Nanobody binding to a Bacteroidota ferredoxin subunit

How does a binder grip a site made mostly of loops, where exposed backbone groups need hydrogen-bond partners and lie among aromatic and aliphatic side chains? The target that poses this problem is the ferredoxin subunit of a nitrite reductase or ring-hydroxylating dioxygenase from Bacteroidota, possibly just one domain of it. All structures and binding effects here are computed predictions and may be mistaken.

Target sequence: MKQILASFCLLLLLSCSGDDSTNNCNYLLNVGVNTTINLNLPQFSQLMFTSNSVYIPNQGNAGIIVINAGTGLYAWDAADPNHQLTNCSLLTIEGANGKCGCSDENEYSLFTGLSVNNPLPCALKAYRVTPLSNNQYSITN

Starting nanobody sequence: QVQLQESGGGLVQAGGSLRLSCAASGSISRIYRATWYRQAPGKQREWVATMIDGRPVFYASSVEGRFTLSRDNAKNTVYLQMNSLKPEDTAVYYCNLYDYTGGYWGQGTQVTVSS

In silico complex, binder last:
Amino acid sequence: MKQILASFCLLLLLSCSGDDSTNNCNYLLNVGVNTTINLNLPQFSQLMFTSNSVYIPNQGNAGIIVINAGTGLYAWDAADPNHQLTNCSLLTIEGANGKCGCSDENEYSLFTGLSVNNPLPCALKAYRVTPLSNNQYSITN
Amino acid sequence: QVQLQESGGGLVQAGGSLRLSCAASGSISRIYRATWYRQAPGKQREWVATMIDGRPVFYASSVEGRFTLSRDNAKNTVYLQMNSLKPEDTAVYYCNLYDYTGGYWGQGTQVTVSS
């Protein structure tokens, strides 16, 4: 009876690509983020244009990447979420993607936060972006 | 520990509808992101739809206009309404939910669309 149940579950797991249902995608720390950006400043003015992005250091796990997605500003932690945080975990902006600096070369869409080349179990850690007055935005978790 | 339970799959004829549910239980906090994937036998997992708080829902082009992703935060439950189903929609459907501490996967629910 247990062997039959294990066999049946194995067949179902083949369609899951071997992912563990208990994977909590918690390699990254839940660091408090509460900062404001002003698009009138030169370092952020590129965010007025769709598909442009900026990197904000010293926030979250490895900084924050913000992209203008056309529908709004999207903010992501700049750390690769699919392994332990290390010095190479910083995502480098490459067009509309963020690419991990580690040898795995994991790559993510900055529009969706999903891996682009291989299905990976963990998506980019997102932060809330709230519009304020005068081209300012708060970024919080 | 957080557990996800997908349900609502089954056998349906082409042109029919199904509503999938993904219910979270355990020590989950506020869900801010929900994604559905699907995987047909022998193929890689395919993205279907994603909802993130404060953003439009995004759909894969193959399902846009036919599928609708929604949620009930009070029940920690996410839904995928699937209309105008085609045999090509046959797959195991997986939900992936995030709260601000981590992301969680369900075990999947089978959807079979007969011609």

Residues are numbered sequentially along each chain, without an antibody numbering scheme. Mutations are always in the binder. Each variant is made from and compared with the reference, the best design so far, which is initially the starting nanobody.

Q: What happens when R33F in CDR1 is combined with Y98E and Y104T in CDR3?

A: The variant scores below the reference. Binder R33 hydrogen-bonds to the target backbone at T112 and L124. Binder Y98 rests against target C25 and A123 and bonds to the A123 backbone, while binder Y104 lies against target N24. The variant has no reliable pose, but phenylalanine cannot reproduce arginine's hydrogen bonds, one possible cost among several.

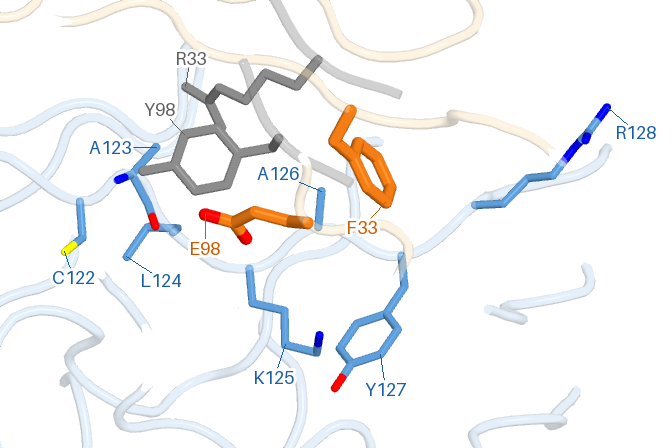
R33F and Y98E near target A123, L124 and A126, with old side chains in gray, new ones in orange and target residues in blue. These views use one predicted model apiece and draw its polar contacts as dashes; only those that persist from model to model count as bonds in the text.

Q: How do R33I, P56Y and Y98K fare together?

A: They are predicted to diminish binding. Isoleucine removes the hydrogen-bonding group of binder R33, lysine replaces the ring beside target A123, and tyrosine adds bulk where the CDR2 proline meets target T71. The new contacts cannot be modelled with confidence, and no single mutation can be blamed.

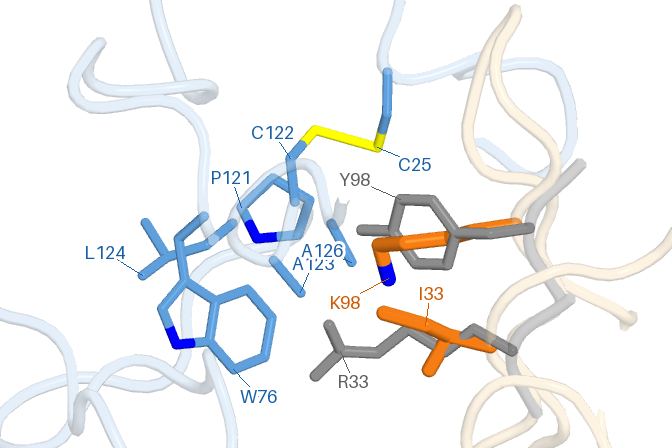
R33I and Y98K laid onto the reference pose, near target C25, W76, A123 and L124.

Q: What does P56L do alone?

A: It scores below the reference. Binder P56 sits against target T71, and its ring restricts the local backbone. Leucine is also nonpolar but lifts that restraint, which may unsettle CDR2 in this sequence. With no dependable pose, that remains an inference.

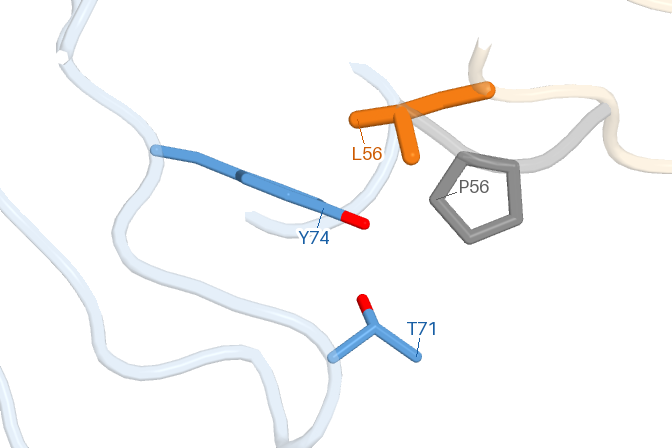
P56L laid onto the reference pose, beside target T71 and Y74.

Q: What is the effect of Y32F, P56L and F58L together?

A: This variant scores far above the reference and takes its place. Binder Y32 lay against target A126 and hydrogen-bonded to its backbone; F32 gives up that bond and nestles against target W76 and A126. Position 56 moves from target T71 to F111, and position 58 trades contact with target Y74 for a light brush against T112.

The pose shifts too. Binder R33 gains target W76, binder T50 gains target L114, and binder I52 moves from target W76 to Y74, while binder R55 leaves both rings. The combination may seat nonpolar side chains better on the target's aromatic patch. All three mutations carry forward.

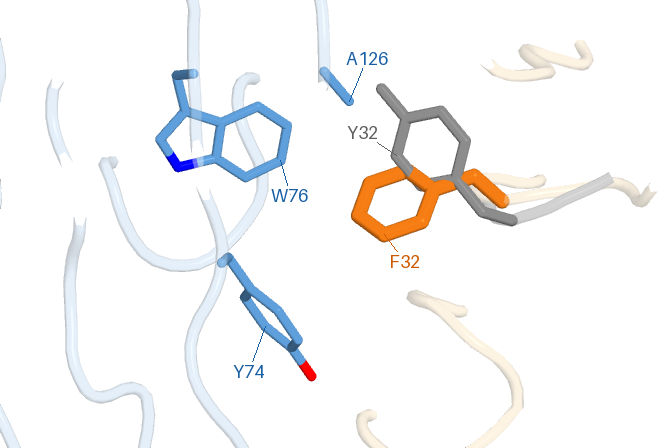
Y32F beside target Y74, W76 and A126, with the old binder laid onto the new pose.

Q: What follows from restoring proline with L56P?

A: The reversal is predicted to diminish binding greatly. It removes the leucine that contacts target F111, and no trustworthy pose remains. Leucine was unfavorable in the starting sequence, so its value appears to depend on binder F32, L58 or both.

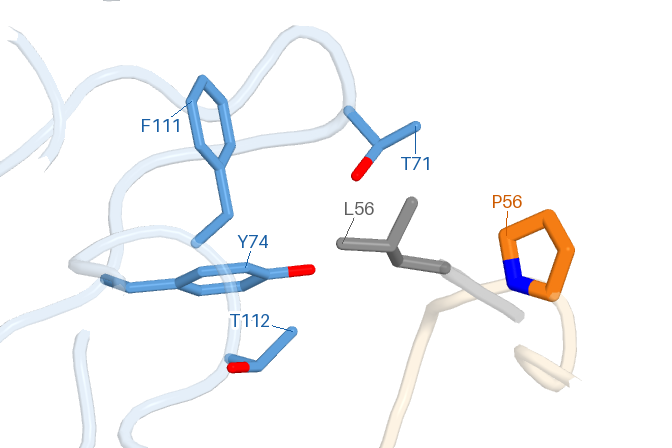
L56P near target T71, Y74, F111 and T112.

Q: What follows from restoring tyrosine with F32Y?

A: It scores far below the reference. Binder F32 lies against target W76 and A126, and tyrosine adds only a hydroxyl. The variant's placement is uncertain, but in the shifted arrangement that hydroxyl may lack room or the hydrogen-bond partner it originally had.

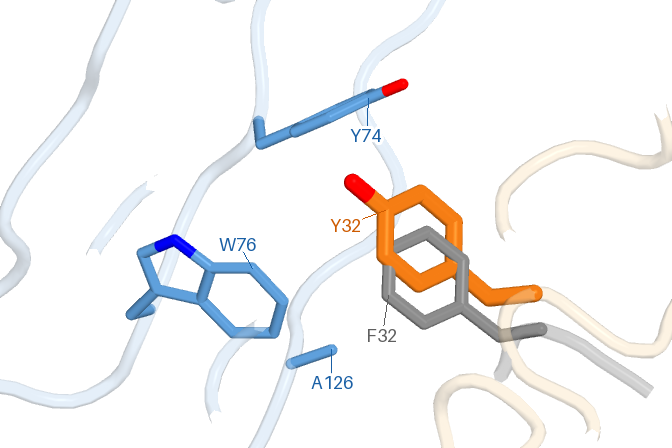
F32Y beside target Y74, W76 and A126.

Q: How does T35S in CDR1 compare with the reference?

A: It scores below it. Threonine and serine both only graze target L114, so the contacts do not explain the result. The lost methyl group might help support the nanobody's own structure.

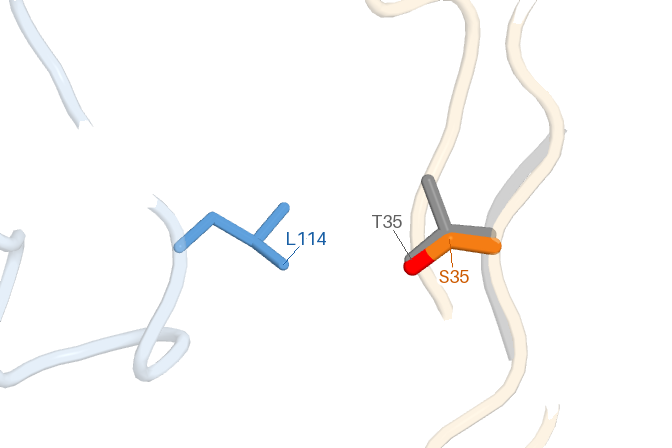
T35S beside target L114.

Q: What do T35H, L56Y and G103P do in combination?

A: They are predicted to diminish binding sharply. Binder T35 and G103 make only glancing contact with target L114 and N24, respectively, while binder L56 meets target F111. Larger rings could crowd the interface and proline could distort CDR3, but no reliable pose emerges and the effects cannot be separated.

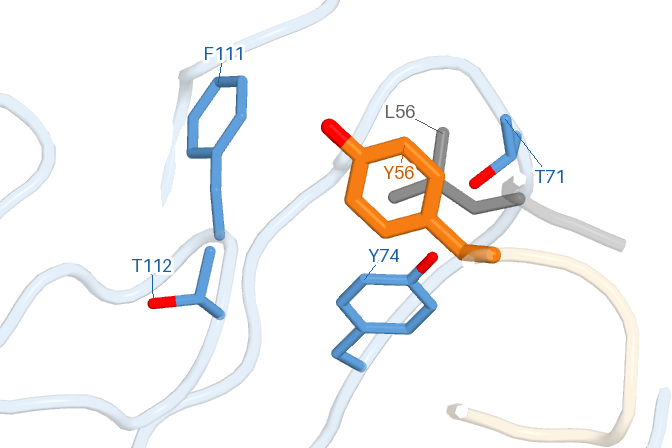
L56Y near target T71, Y74, F111 and T112.

Q: How does a variant with I52N, R55H and Y100D fare?

A: It scores far below the reference. Binder I52 covers target Y74 and T112, binder R55 leans on target T71 and bonds to its backbone, and binder Y100 spans target A126, Y127 and R128. The new contacts are uncertain. Replacing isoleucine and tyrosine with small polar residues plausibly sacrifices buried surface, though none of these mutations is tested alone.

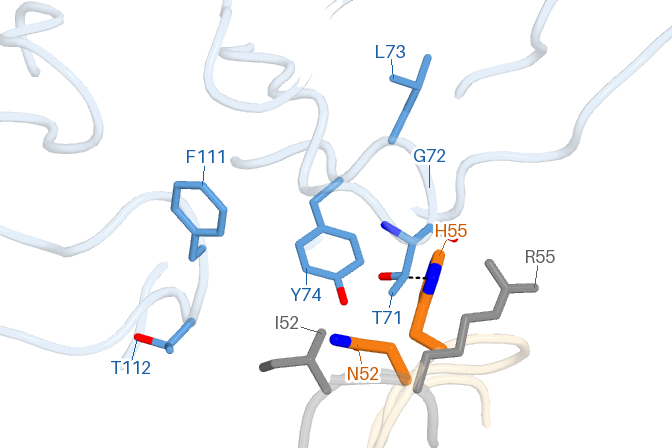
R55H and I52N near target T71, Y74, F111 and T112.

Q: What does F32H do?

A: It is predicted to diminish binding greatly. Histidine keeps a ring at the position facing target W76 and A126, but a smaller, more polar one, and the complex cannot be placed confidently. Together with F32Y, this suggests that the shifted interface prefers a wholly nonpolar ring here.

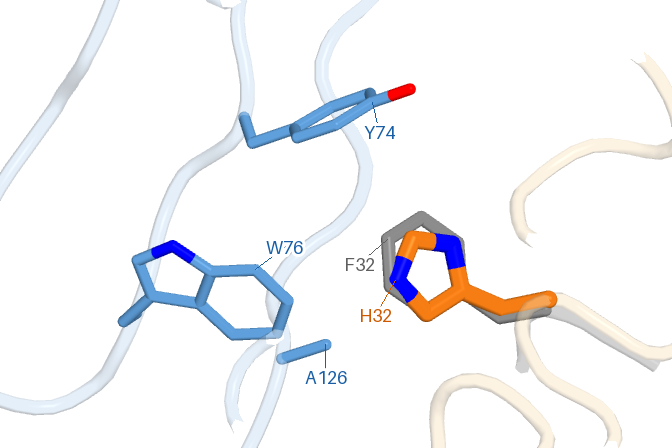
F32H beside target Y74, W76 and A126.

Q: What is the effect of Y98W?

A: The variant scores far below the reference. Binder Y98 rests on target A123 and hydrogen-bonds to its backbone. Tryptophan is bulkier and holds its hydrogen-bond donor elsewhere, so it may fit this loop poorly, although there is no dependable pose to check.

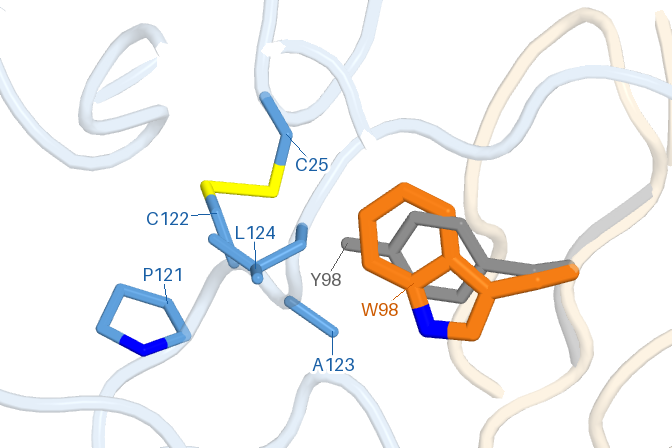
Y98W laid onto the reference pose, near target C25, P121 and A123.

Q: How does G102D in CDR3 fare?

A: It is predicted to boost binding, and the variant becomes the reference. Neither glycine nor aspartate keeps a consistent contact with the target, yet the pose shifts. Binder Q44 gains target P119, binder T50 gains target T112, and binder Y98 moves its hydrogen bond from the backbone of target A123 to that of A126. Binder R33 loses target W76 and its bond to L124.

The benefit is probably indirect, perhaps because replacing a flexible glycine changes the shapes CDR3 prefers.

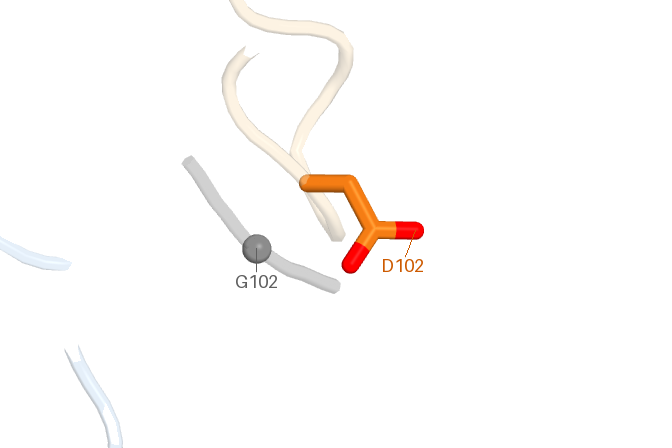
G102D, with no target residue close enough to be drawn.

Q: With binder D102 in place, what does Y98P do?

A: It scores far below the reference. Tyrosine lies against target A126 and bonds to its backbone, whereas proline merely skims target L114 and A123. As the pose shifts, binder R33 regains target W76 and L124 but leaves L114, and binder Y100 and Q44 lose target A126 and P119, respectively. Losing the ring and hydroxyl probably matters, and proline may also bend the loop.

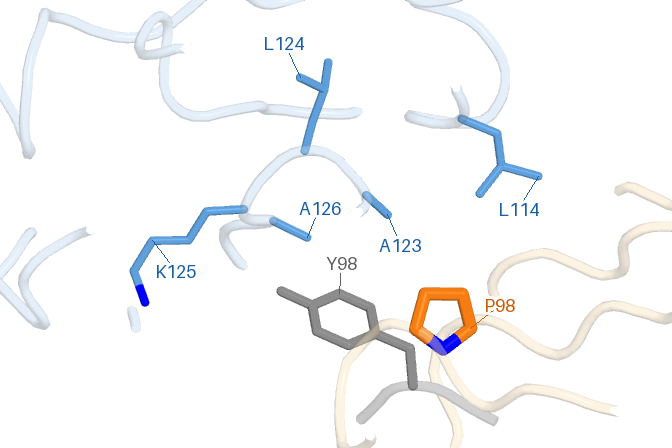
Y98P near target L114, A123 and A126.

Q: How does L56P fare in the present reference?

A: It is predicted to diminish binding greatly. Binder L56 now sits against target T71, while proline finds no lasting contact. The binder shifts, and its R33 swaps a backbone bond at target T112 for one at L124 and loses L114. New hydrogen bonds from binder Y37 to the target P121 backbone and from binder R55 to target Y74 apparently fail to compensate.

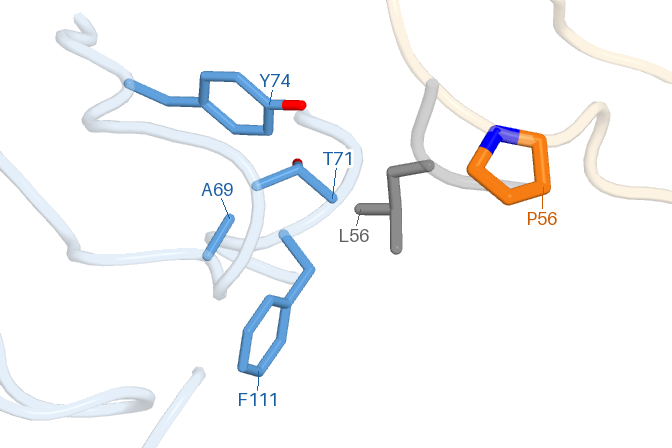
L56P near target A69, T71, Y74 and F111.

Q: What about L56N?

A: It scores below the reference. Asparagine keeps leucine's contact with target T71 and adds a hydrogen bond to target Y74. A polar amide must shed water to enter an interface, and the new bond may not repay that cost as well as leucine's nonpolar contact does.

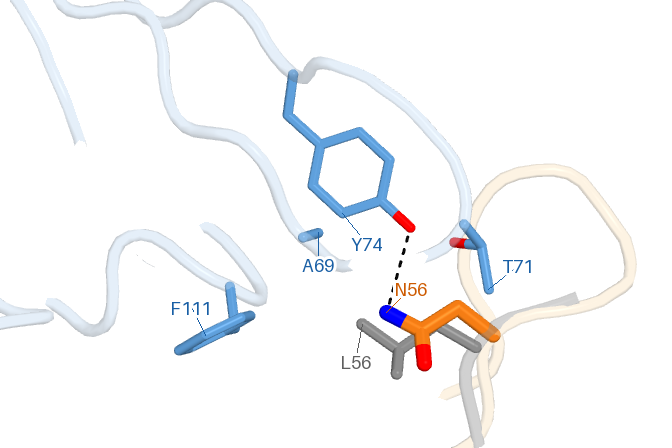
L56N near target A69, T71, Y74 and F111.

Q: What is the effect of R55L?

A: It scores about level with the reference, which is retained. Arginine touches target T71 and bonds to its backbone, while leucine has no persistent partner. In the shifted pose, binder R33 exchanges target T112 and L114 for A123 and L124, binder Y37 bonds to the target P121 backbone, and binder Q44 leaves target P119. Either the T71 bond is worth little or the rearrangement offsets its loss.

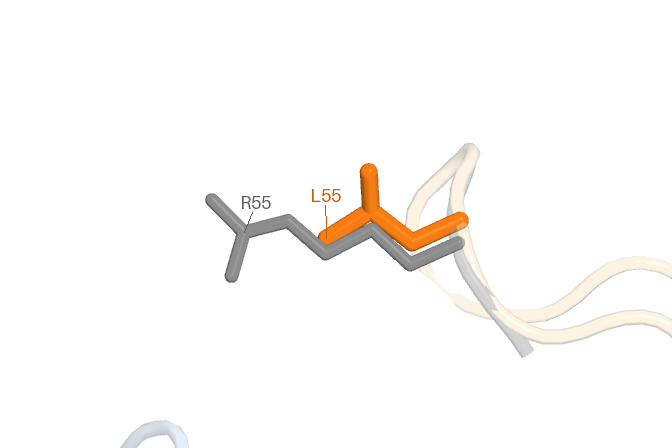
R55L with the old binder laid onto the new pose and no target residue near enough to be drawn.

Q: How do F32W, T35Y and Y100D fare together?

A: The variant scores far below the reference. Binder F32 fits against target Y74, W76 and A126, binder T35 brushes target L114, and binder Y100 lies along target A126 to R128. The larger rings may crowd the site, while aspartate offers less surface than tyrosine. No reliable pose is available, and the cause cannot be assigned to one mutation.

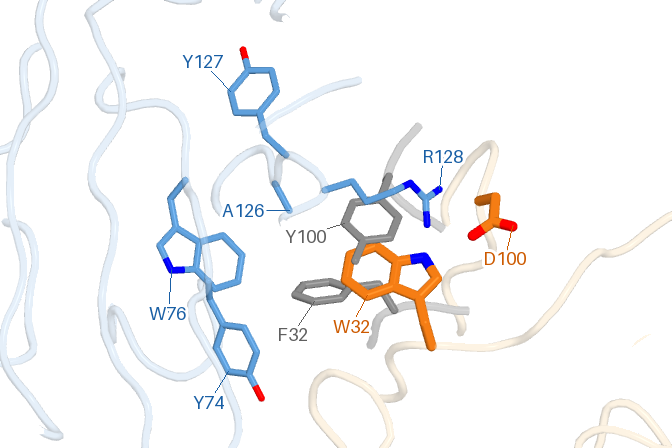
Y100D and F32W laid onto the reference pose, near target Y74, W76 and A126 to R128.

The best design overall carries Y32F, P56L, F58L and G102D. It scores far above the starting nanobody, and its interface is predicted with moderate confidence.

Final nanobody sequence: QVQLQESGGGLVQAGGSLRLSCAASGSISRIFRATWYRQAPGKQREWVATMIDGRLVLYASSVEGRFTLSRDNAKNTVYLQMNSLKPEDTAVYYCNLYDYTDGYWGQGTQVTVSS

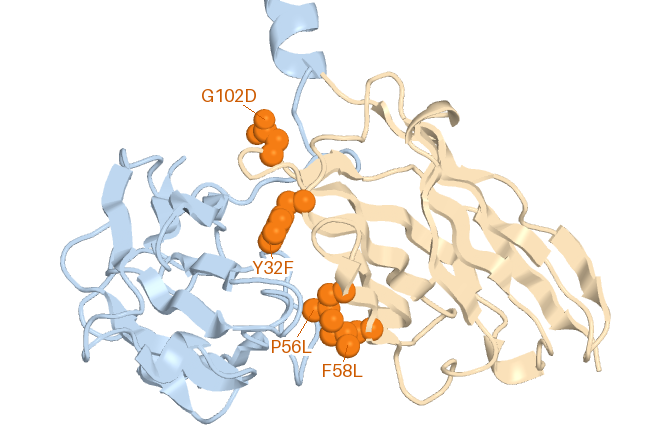
The whole final complex, with the target in pale blue, the binder in pale orange and side chains that differ from the start as orange spheres.

The predictions favor a binder that combines nonpolar contact around target Y74 and W76 with hydrogen bonds to loop backbone. Binder position 32 does best with phenylalanine against those rings and target A126. Position 56 prefers leucine near target T71, though that benefit appears only alongside the mutations at 32 and 58. Position 98 favors tyrosine, which both touches target A126 and bonds to its backbone. Threonine at 35 and aspartate at 102 are also preferred, despite little or no direct contact.

Binder R33, I52 and Y100 look worth keeping for their backbone bonding, aliphatic contact and broad aromatic contact, respectively, but they are mutated only in combinations. The contribution of L58 is likewise never isolated, and position 55 tolerates leucine. The predictions argue against a polar ring at 32, proline or asparagine at 56 once phenylalanine and leucine occupy 32 and 58, and tryptophan or proline at 98. They also caution against giving up a fitting nonpolar side chain merely to gain a hydrogen bond.